Changing an antibody Fv against a bacterial KTSC domain

The starting design is an antibody Fv modelled on a bacterial KTSC domain-containing protein, which it meets with all three heavy-chain loops and the first two light-chain loops. Every structure and binding outcome here comes from prediction, and none has been measured.

Target sequence: MIKTLTKVNSSMVYAVGYDPDEELLEVVFTSGKIWGYENVPKEEYKSLINSRSIGSYMKENIIDCYPDFSIS

Starting design: VH: EVKLVESGGGLVQPGGSLRLACATSGFTFSNADFSWVRQPPGKALEWLGFIRTKRRGETTEYSASVKGRFTISRDNSQSSLYLQMNTLRAEDSATYYCARYGTKDQPPKMYWGQGTLVTVSA VL: DIVMTQSPSSLAVSAGEKVTMNCKSSQSVYNEDDGINKLAWYQQKPGQSPKLLIYWASNRASGVPDRFTGSGSGTDFALTISSVQAEDLAVYYCKQTLSLPTFGGGTKLEIK

The predicted pose of the binder on its target:
């Protein structure tokens, strides 16, 4: 689990973490569930955290677009 | 062009073994998760199992129908996926497909090979 | 495992007719985390590999004609073809990916 998590303002996502060396995005959903997404470029992470809607960005660009796995 | 090509099918007796291969090209193999799916003649599709990327330890998941008898493996250096099938039964007769899940540049969709036929018959 | 049940198992219609086929899951395929129904529809024409038509219950995959419409949520889903064409001769499968993937038994569409 990535130790540095950034809380975000979203009804879907509580926090995100990113490891640029592993290209690993970790997403903590407001449900309490944590998912990992592999091969996520750094620029994708930057776009996610700077988007107007984190939840919409997740649906449009992250969910089912990268290999994923359940962490929790 | 994304391409998946299955091979290794054929006629085998009950209790026998076969190893299927799936040669791939047109994408970065090491960055993808893969599945095997089968379809008995005239019947529904059945998902068999899944293998993760090297970063996820190439761990596998299997359907109950094949768990313990079938083994999925991958060779990232040859961009190839394998299905080792042991203790074959008549109900394992099917066309076997390898499949890749979608990526960012290609919306969620499964890329499929053309299939290879396995017939288990006394 | 989540069991997917499709109905009818087969049907035959004339070209130009509207067709609706159904898929029911033994438990909800709605993911509470992302708000998505993890339900897809595939088309398999004779002698071909399956082709994705609809993902997330209602999103058309790239290149899929507008006559294909997916609908439903939770446990009850439908695929509608508004004006069937000869090339739509196929078996249609629903598939869930909320958990370990499972397919429905298929609906065979024939053109009279």
């Amino acid at each position: 689990m990535i130790k540095t998590l950034t809380k975000v303002n979203s009804s879907m996502v509580y926090a995100v973490g990113y490891d640029p060396d592993e290209e690993l995005l970790e997403v903590v959903f407001t449900s309490g569930k944590i998912w990992g997404y592999e091969n996520v470029p750094k620029e994708e992470y930057k776009s996610l955290i700077n988007s107007r809607s984190i939840g919409s960005y997740m649906k449009e660009n992250i969910i089912d677009c990268y290999p994923d796995f359940s962490i929790s | 062009e994304v391409k998946l090509v299955e091979s290794g099918g054929g006629l085998v007796q009950p209790g026998g073994s076969l190893r299927l291969a799936c040669a791939t090209s047109g994408f970065t193999f090491s960055n993808a998760d893969f599945s095997w799916v089968r379809q008995p003649p005239g019947k529904a599709l059945e998902w068999l199992g899944f293998i993760r990327t090297k970063r996820r330890g190439e761990t596998t998941e299997y359907s109950a129908s094949v768990k313990g008898r079938f083994t999925i493996s991958r060779d990232n250096s040859q961009s190839s996926l394998y299905l080792q099938m042991n203790t074959l039964r008549a109900e394992d007769s099917a066309t076997y497909y390898c499949a890749r899940y979608g990526t960012k540049d290609q919306p969620p969709k499964m890329y499929w090979g053309q299939g290879t036929l396995v017939t288990v018959s006394a | 495992d989540i069991v997917m049940t499709q109905s009818p198992s087969s049907l035959a219609v004339s070209a130009g007719e509207k067709v609706t086929m159904n898929c029911k899951s033994s438990q909800s395929v709605y993911n509470e985390d992302d708000g998505i129904n993890k339900l897809a529809w595939y088309q398999q024409k004779p002698g071909q590999s399956p082709k994705l038509l609809i993902y997330w219950a209602s999103n058309r995959a790239s290149g899929v004609p507008d006559r294909f419409t997916g609908s439903g949520s939770g446990t009850d889903f439908a695929l509608t073809i508004s004006s069937v064409q000869a090339e739509d001769l196929a078996v249609y499968y629903c598939k869930q990916t909320l958990s370990l993937p499972t397919f429905g038994g298929g609906t065979k569409l024939e053109i009279k």

Binder residues carry H: for the heavy chain or L: for the light chain, and target residues have no prefix. Numbering runs sequentially along each chain, without an antibody scheme.

On the heavy side, H:T53 and H:R56 engage E38, H:N31 and H:R55 hydrogen-bond to N39, and H:K104 forms a salt bridge with E44. On the light side, CDR-L1 lies across F29, S31, K33, K59 and I63, while L:K38 and L:W56 hold D64. Each candidate is built from, and compared with, the best design so far, called the template.

1. What follows from changing D to E at position H:33 and D to M at position L:34, where the aspartates graze P67 and rest on I63, respectively? Predicted binding is improved, and this candidate becomes the template. The longer H:E33 settles on P67, and L:M34 spreads over F29, W35 and I63, although L:I36 eases off I63. Methionine probably suits this hydrophobic patch better than a carboxylate does, but either change could supply the gain.

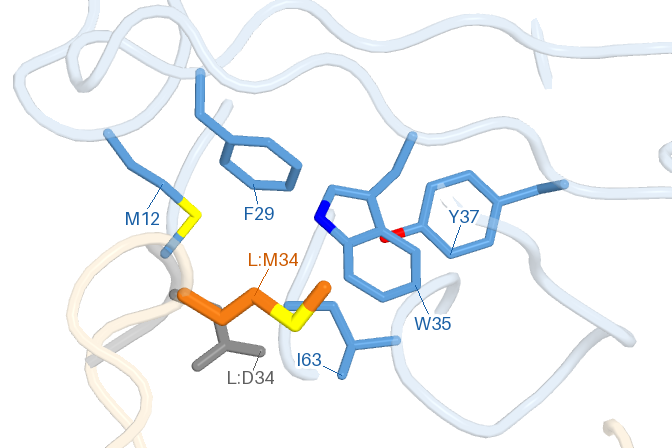
D to M at position L:34, with the old side chain gray, the new one orange, and target residues including F29, W35 and I63 blue. Each close-up shows one of several predicted models, with close polar atoms joined by dashes; the text goes by what most predictions agree on, which may be fewer bonds.

2. H:P107 has no lasting target contact, and L:G35 hydrogen-bonds to K59 through its backbone. How does a candidate fare with P to K at position H:107 and G to S at position L:35? It ranks about the same, so the template stays. The lysine finds the backbone of E60, and serine keeps the K59 bond. A new hydrogen bond may bring little when it merely replaces bonds to water.

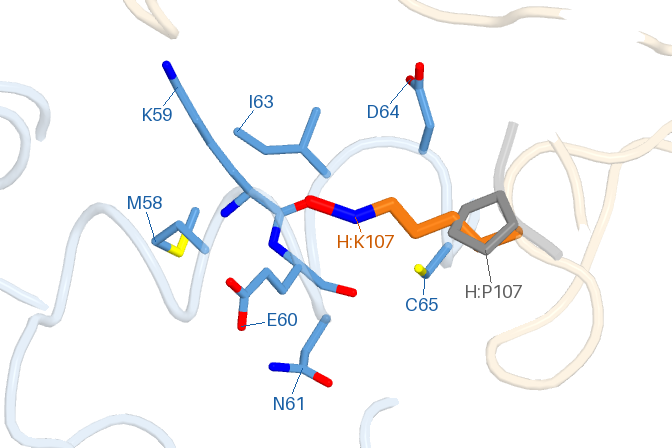
P to K at position H:107, near K59, E60, N61 and C65.

3. H:R56 lies against E38 and F69 and forms a salt bridge with E38, while L:M34 covers F29, W35 and I63. What happens with R to K at position H:56 and M to F at position L:34? The pair is expected to reduce affinity sharply and is dropped. Lysine retains the salt bridge and F69 contact and bonds to the D68 backbone, but no longer lies against E38. Phenylalanine meets the same partners as methionine, while neighboring L:D33 loses F29. These modest shifts do not readily explain so large a fall.

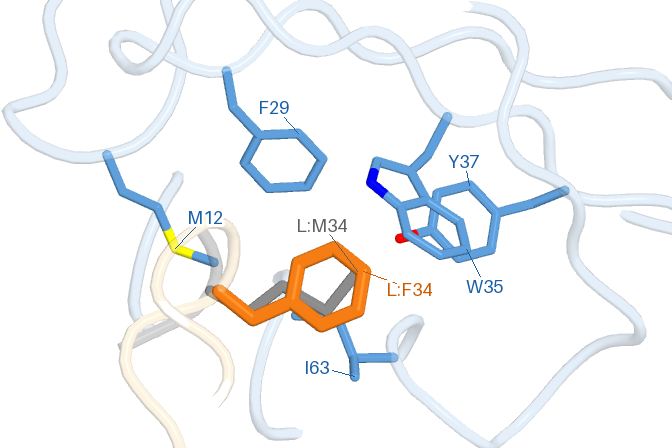
M to F at position L:34, beside F29, W35 and I63.

4. H:T53 hydrogen-bonds to E38 and sits against E38 and P67, and H:R56 engages E38 and F69. What is the effect of T to K at position H:53 with R to K at position H:56? The candidate ranks far worse and is set aside. H:K53 forms a salt bridge with E38 but gives up P67, and H:K56 only skims the surface. Positive charge alone seems insufficient here, and arginine's broad, flat end may matter.

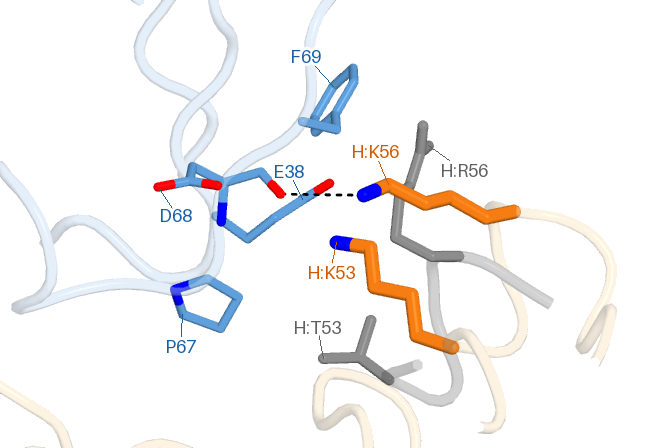
T to K at position H:53 and R to K at position H:56, with E38, P67, D68 and F69.

5. H:T103 brushes D64 and C65, and L:G35 makes its backbone bond to K59. How do T to V at position H:103 and G to Q at position L:35 affect the design? Together they are expected to enhance affinity, and both enter the template. L:Q35 keeps the K59 bond and reaches M12, L:D33 gains a hydrogen bond to W35, and valine only grazes C65. The added reach toward M12 is a plausible reason, though neither change is tested alone.

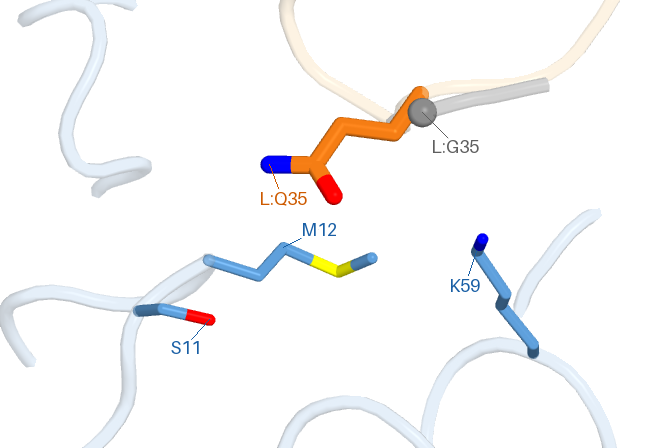
G to Q at position L:35, with S11, M12 and K59.

6. H:K104 pairs with E44, hydrogen-bonds to N61 and leans on Y66, whereas H:D105 has no regular partner. What comes of K to P at position H:104 and D to G at position H:105? Predicted binding is essentially unchanged, and the template is kept. Proline retains only Y66, and glycine makes no stable contact. The lysine's polar bonds may be worth little, or the altered loop may compensate for their loss.

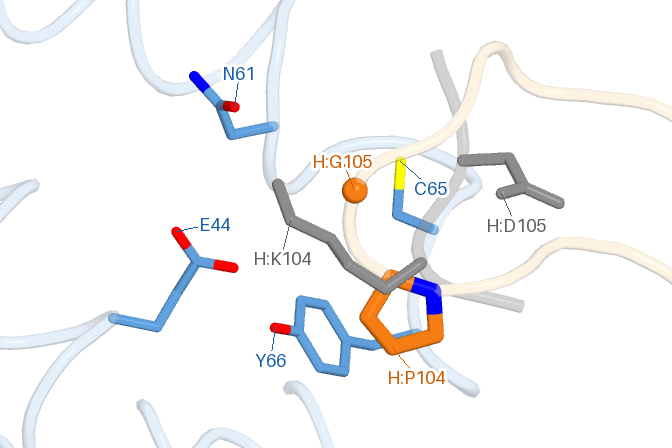
K to P at position H:104 and D to G at position H:105, with E44, N61, C65 and Y66.

7. With H:T53 on E38 and P67, and H:V103 just reaching C65, what results from T to R at position H:53 and V to Y at position H:103? Predicted binding is reduced, so neither is kept. Arginine forms a salt bridge with E38, as do H:R55 and H:R56, and tyrosine covers C65, Y66 and P67. However, H:N31 loses N39 and H:E33 loses P67, suggesting that the larger side chains gain their contacts at the expense of CDR-H1.

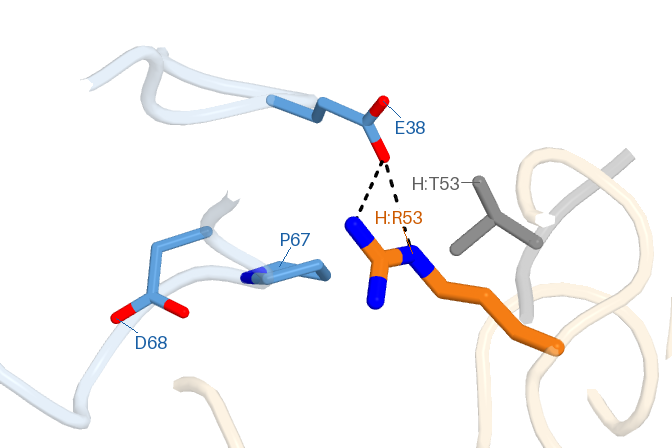
T to R at position H:53, with E38, P67 and D68.

8. L:M34 spans F29, W35 and I63, and L:I36 lightly meets K59, I63 and D64. Where does a candidate with M to V at position L:34 and I to Q at position L:36 rank? It ranks worse, leaving the template in place. Valine misses W35, glutamine only brushes K59, and L:Q35 loses its backbone bond to K59. A short, branched residue may underfill the hydrophobic patch, though the glutamine could also unsettle the loop.

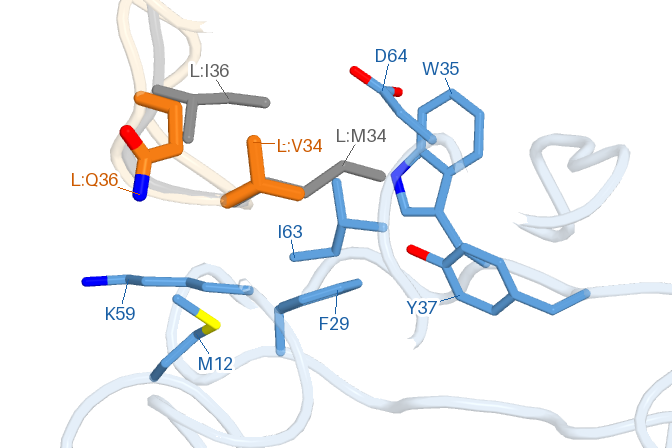
M to V at position L:34 and I to Q at position L:36, near F29, W35, K59 and I63.

9. H:Y101 makes no consistent contact, while L:D33 rests on F29 and K33 and hydrogen-bonds to S31 and W35. What do Y to I at position H:101 and D to I at position L:33 do? Predicted binding is greatly reduced, and both are discarded. L:I33 still meets F29 and K33, but its side chain cannot hydrogen-bond. H:I101 stays clear of the target, and H:T53 loses its packing against E38. The missing bonds to S31 and W35 are a likely cost, although an indirect effect from H:101 is possible.

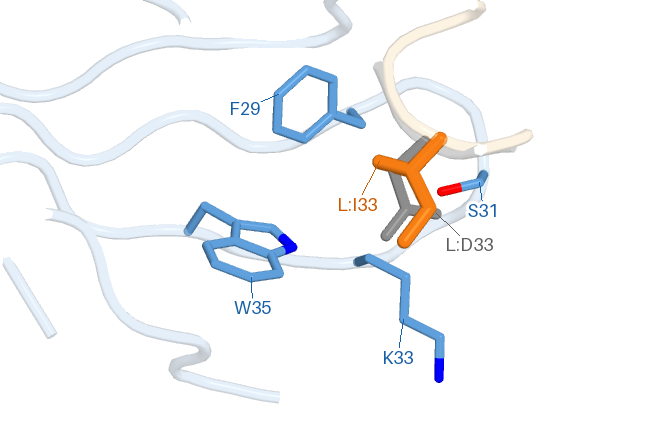
D to I at position L:33, with F29, S31, K33 and W35.

10. H:N31 lies against N39 and bonds to it through the backbone, and H:P108 sits on D64. What is the outcome of N to H at position H:31 and P to Q at position H:108? The candidate ranks better and becomes the template. Histidine keeps both interactions with N39, and glutamine stays on D64. The contacts therefore do not explain the gain or show which change provides it.

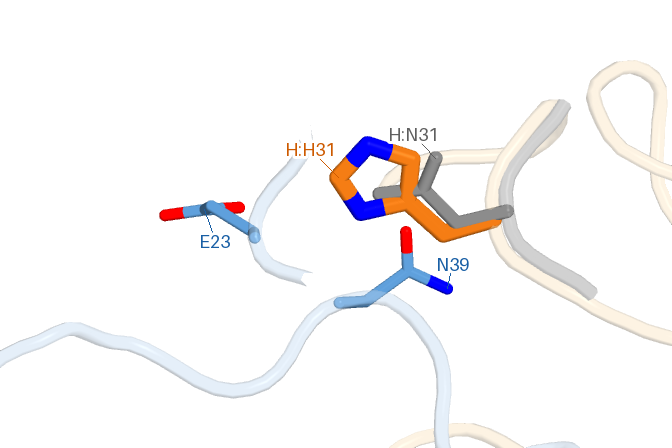
N to H at position H:31, with E23 and N39.

11. H:K104 now has a backbone bond to C65 besides its contacts with E44, N61 and Y66, and H:D105 grazes C65. How do K to P at position H:104 and D to G at position H:105 fare in this setting? Predicted binding is again about unchanged, and the template stands. Proline keeps only Y66, but H:V103 and H:Q108 gain backbone bonds to C65 and D64, respectively, and H:Y101 meets D64. Meanwhile, L:D33 loses F29 and W35. The gains and losses appear to balance.

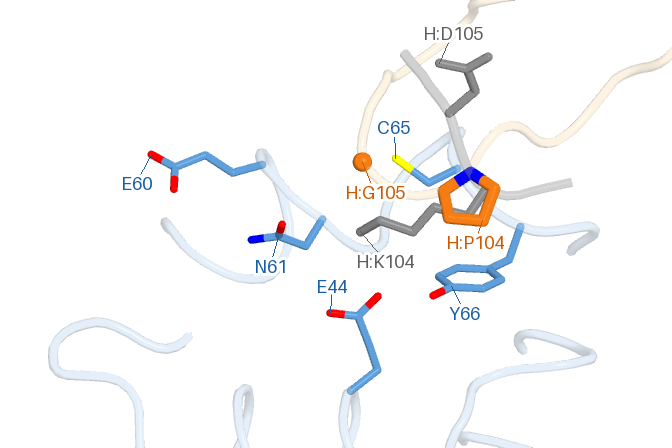
K to P at position H:104 and D to G at position H:105, with E44, E60, N61, C65 and Y66.

12. What if K to P at position H:104, where lysine engages E44, N61, C65 and Y66, comes with L to Y at position L:98, where leucine has no lasting contact? This combination is expected to reduce affinity and is not adopted. Proline again holds only Y66, tyrosine finds no regular partner, and H:R55 gains a bond to the E22 backbone. The tyrosine may disturb the loops indirectly, or proline may need a flexible glycine beside it.

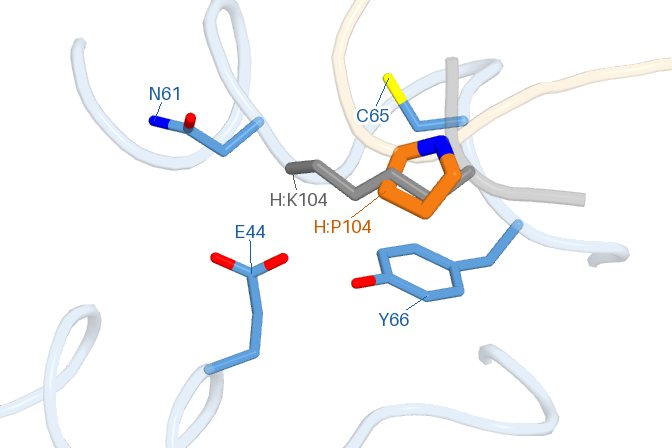
K to P at position H:104, with E44, N61, C65 and Y66.

13. H:R55 lies against E22 in a salt bridge, and H:Y101 has no firm contact. What follows from R to T at position H:55 and Y to L at position H:101? The candidate ranks about level with the template, which is retained. Threonine only grazes E38, and leucine remains off the target. The E22 salt bridge thus looks dispensable, and the tolerance of leucine points toward L:33 as the trouble in candidate 9.

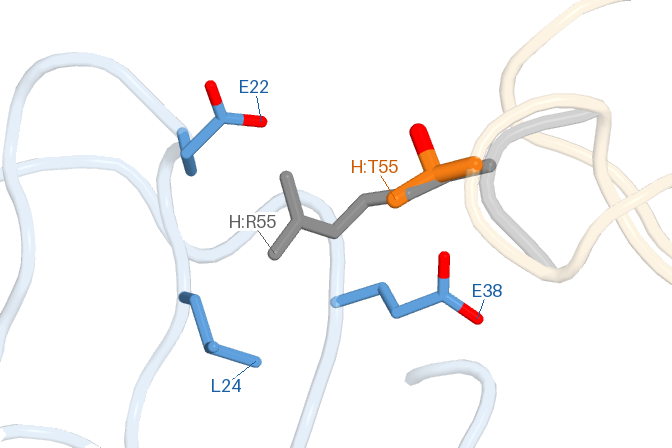
R to T at position H:55, with E22, L24 and E38.

14. H:R56 rests on E38 and F69, and L:I36 on K59. How does the design respond to R to V at position H:56 and I to W at position L:36? Predicted binding is sharply reduced, and the pair is rejected. Valine keeps F69 but loses E38, and tryptophan finds no partner beyond K59. H:R55 picks up E38 and F69, while the bonds from H:K104 to C65 and from L:D33 to W35 disappear. Losing H:R56 is a likely cause, consistent with candidates 3 and 4, though tryptophan's bulk may contribute.

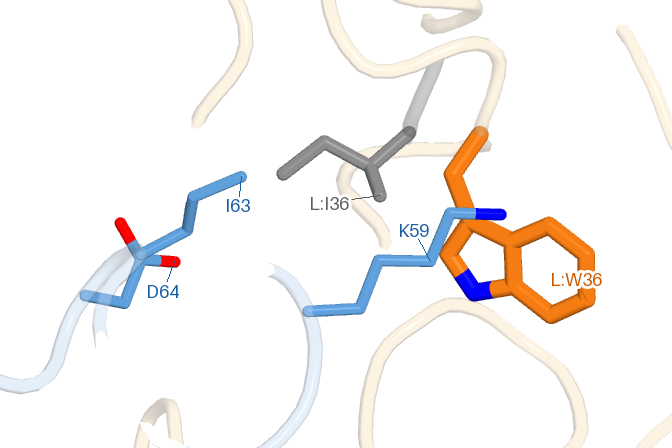
I to W at position L:36, with K59, I63 and D64.

15. L:D33 sits on F29 and K33 and bonds to S31 and W35, while L:I36 leans on K59. What happens with D to H at position L:33 and I to E at position L:36? The candidate ranks far worse and is dropped. Histidine keeps F29, K33 and W35 but loses S31, and L:M34 comes away from F29 and W35. Glutamate's new salt bridge with K59 does not make up the difference. As in candidate 9, a small hydrogen-bond acceptor beside S31 seems important.

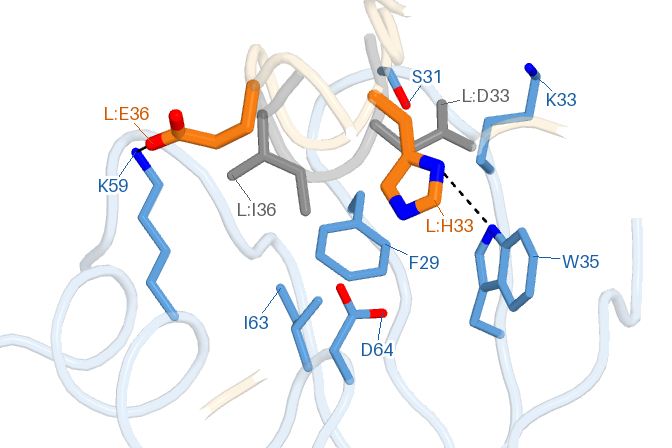
D to H at position L:33 and I to E at position L:36, near F29, S31, K33, W35 and K59.

16. H:D105 brushes C65, and L:Q35 reaches M12 while its backbone bonds to K59. What is the effect of D to L at position H:105 and Q to N at position L:35? Predicted binding is reduced, so the template stays. Leucine makes no stable contact, the shorter asparagine keeps K59 but misses M12, and L:D33 loses its W35 bond. Glycine and serine also fall short of M12, which suggests that length matters here, although the leucine may carry its own cost.

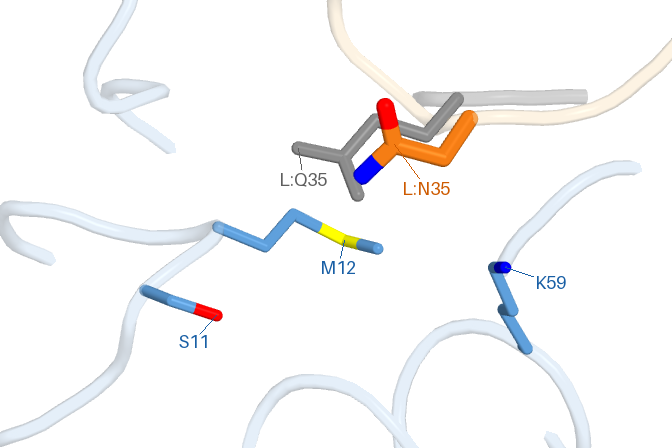
Q to N at position L:35, with S11, M12 and K59.

The best design overall is candidate 10, which ranks far better than the start and has a confidently predicted interface. It carries H:H31, H:E33, H:V103, H:Q108, L:M34 and L:Q35.

Final design: VH: EVKLVESGGGLVQPGGSLRLACATSGFTFSHAEFSWVRQPPGKALEWLGFIRTKRRGETTEYSASVKGRFTISRDNSQSSLYLQMNTLRAEDSATYYCARYGVKDQPQKMYWGQGTLVTVSA VL: DIVMTQSPSSLAVSAGEKVTMNCKSSQSVYNEDMQINKLAWYQQKPGQSPKLLIYWASNRASGVPDRFTGSGSGTDFALTISSVQAEDLAVYYCKQTLSLPTFGGGTKLEIK

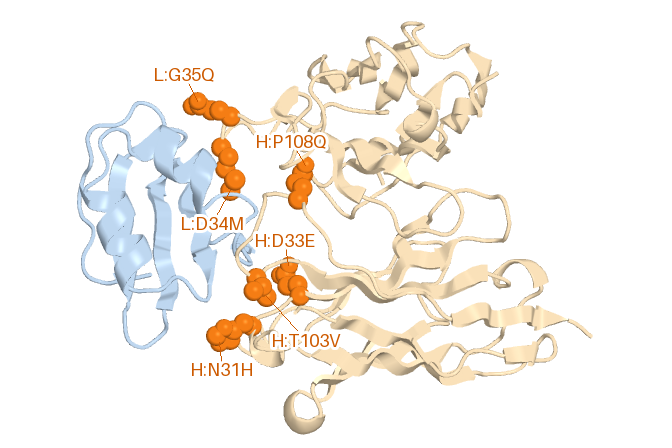
The whole final complex, with the target pale blue, the binder pale orange, and side chains that differ from the start as orange spheres.

The predictions favor a closely fitted CDR-L1, with a small, acidic aspartate at L:33 for S31 and W35, a flexible, hydrophobic methionine at L:34 for F29, W35 and I63, and a glutamine at L:35 long enough to reach M12. L:I36 is best left against K59. L:K38 and L:W56 supply a salt bridge and a hydrogen bond to D64, though neither is varied.

On the heavy side, they favor a compact threonine at H:53 on E38 and P67, an arginine at H:56 across E38 and F69, and CDR-H1 kept against N39 and P67. The salt bridges from H:R55 and H:K104 appear more negotiable. Because the changes come in pairs, each preference is an inference. The predictions argue against replacing H:R56 or L:D33, shortening L:M34 or L:Q35, and adding charge or bulk that gains one contact while displacing established ones.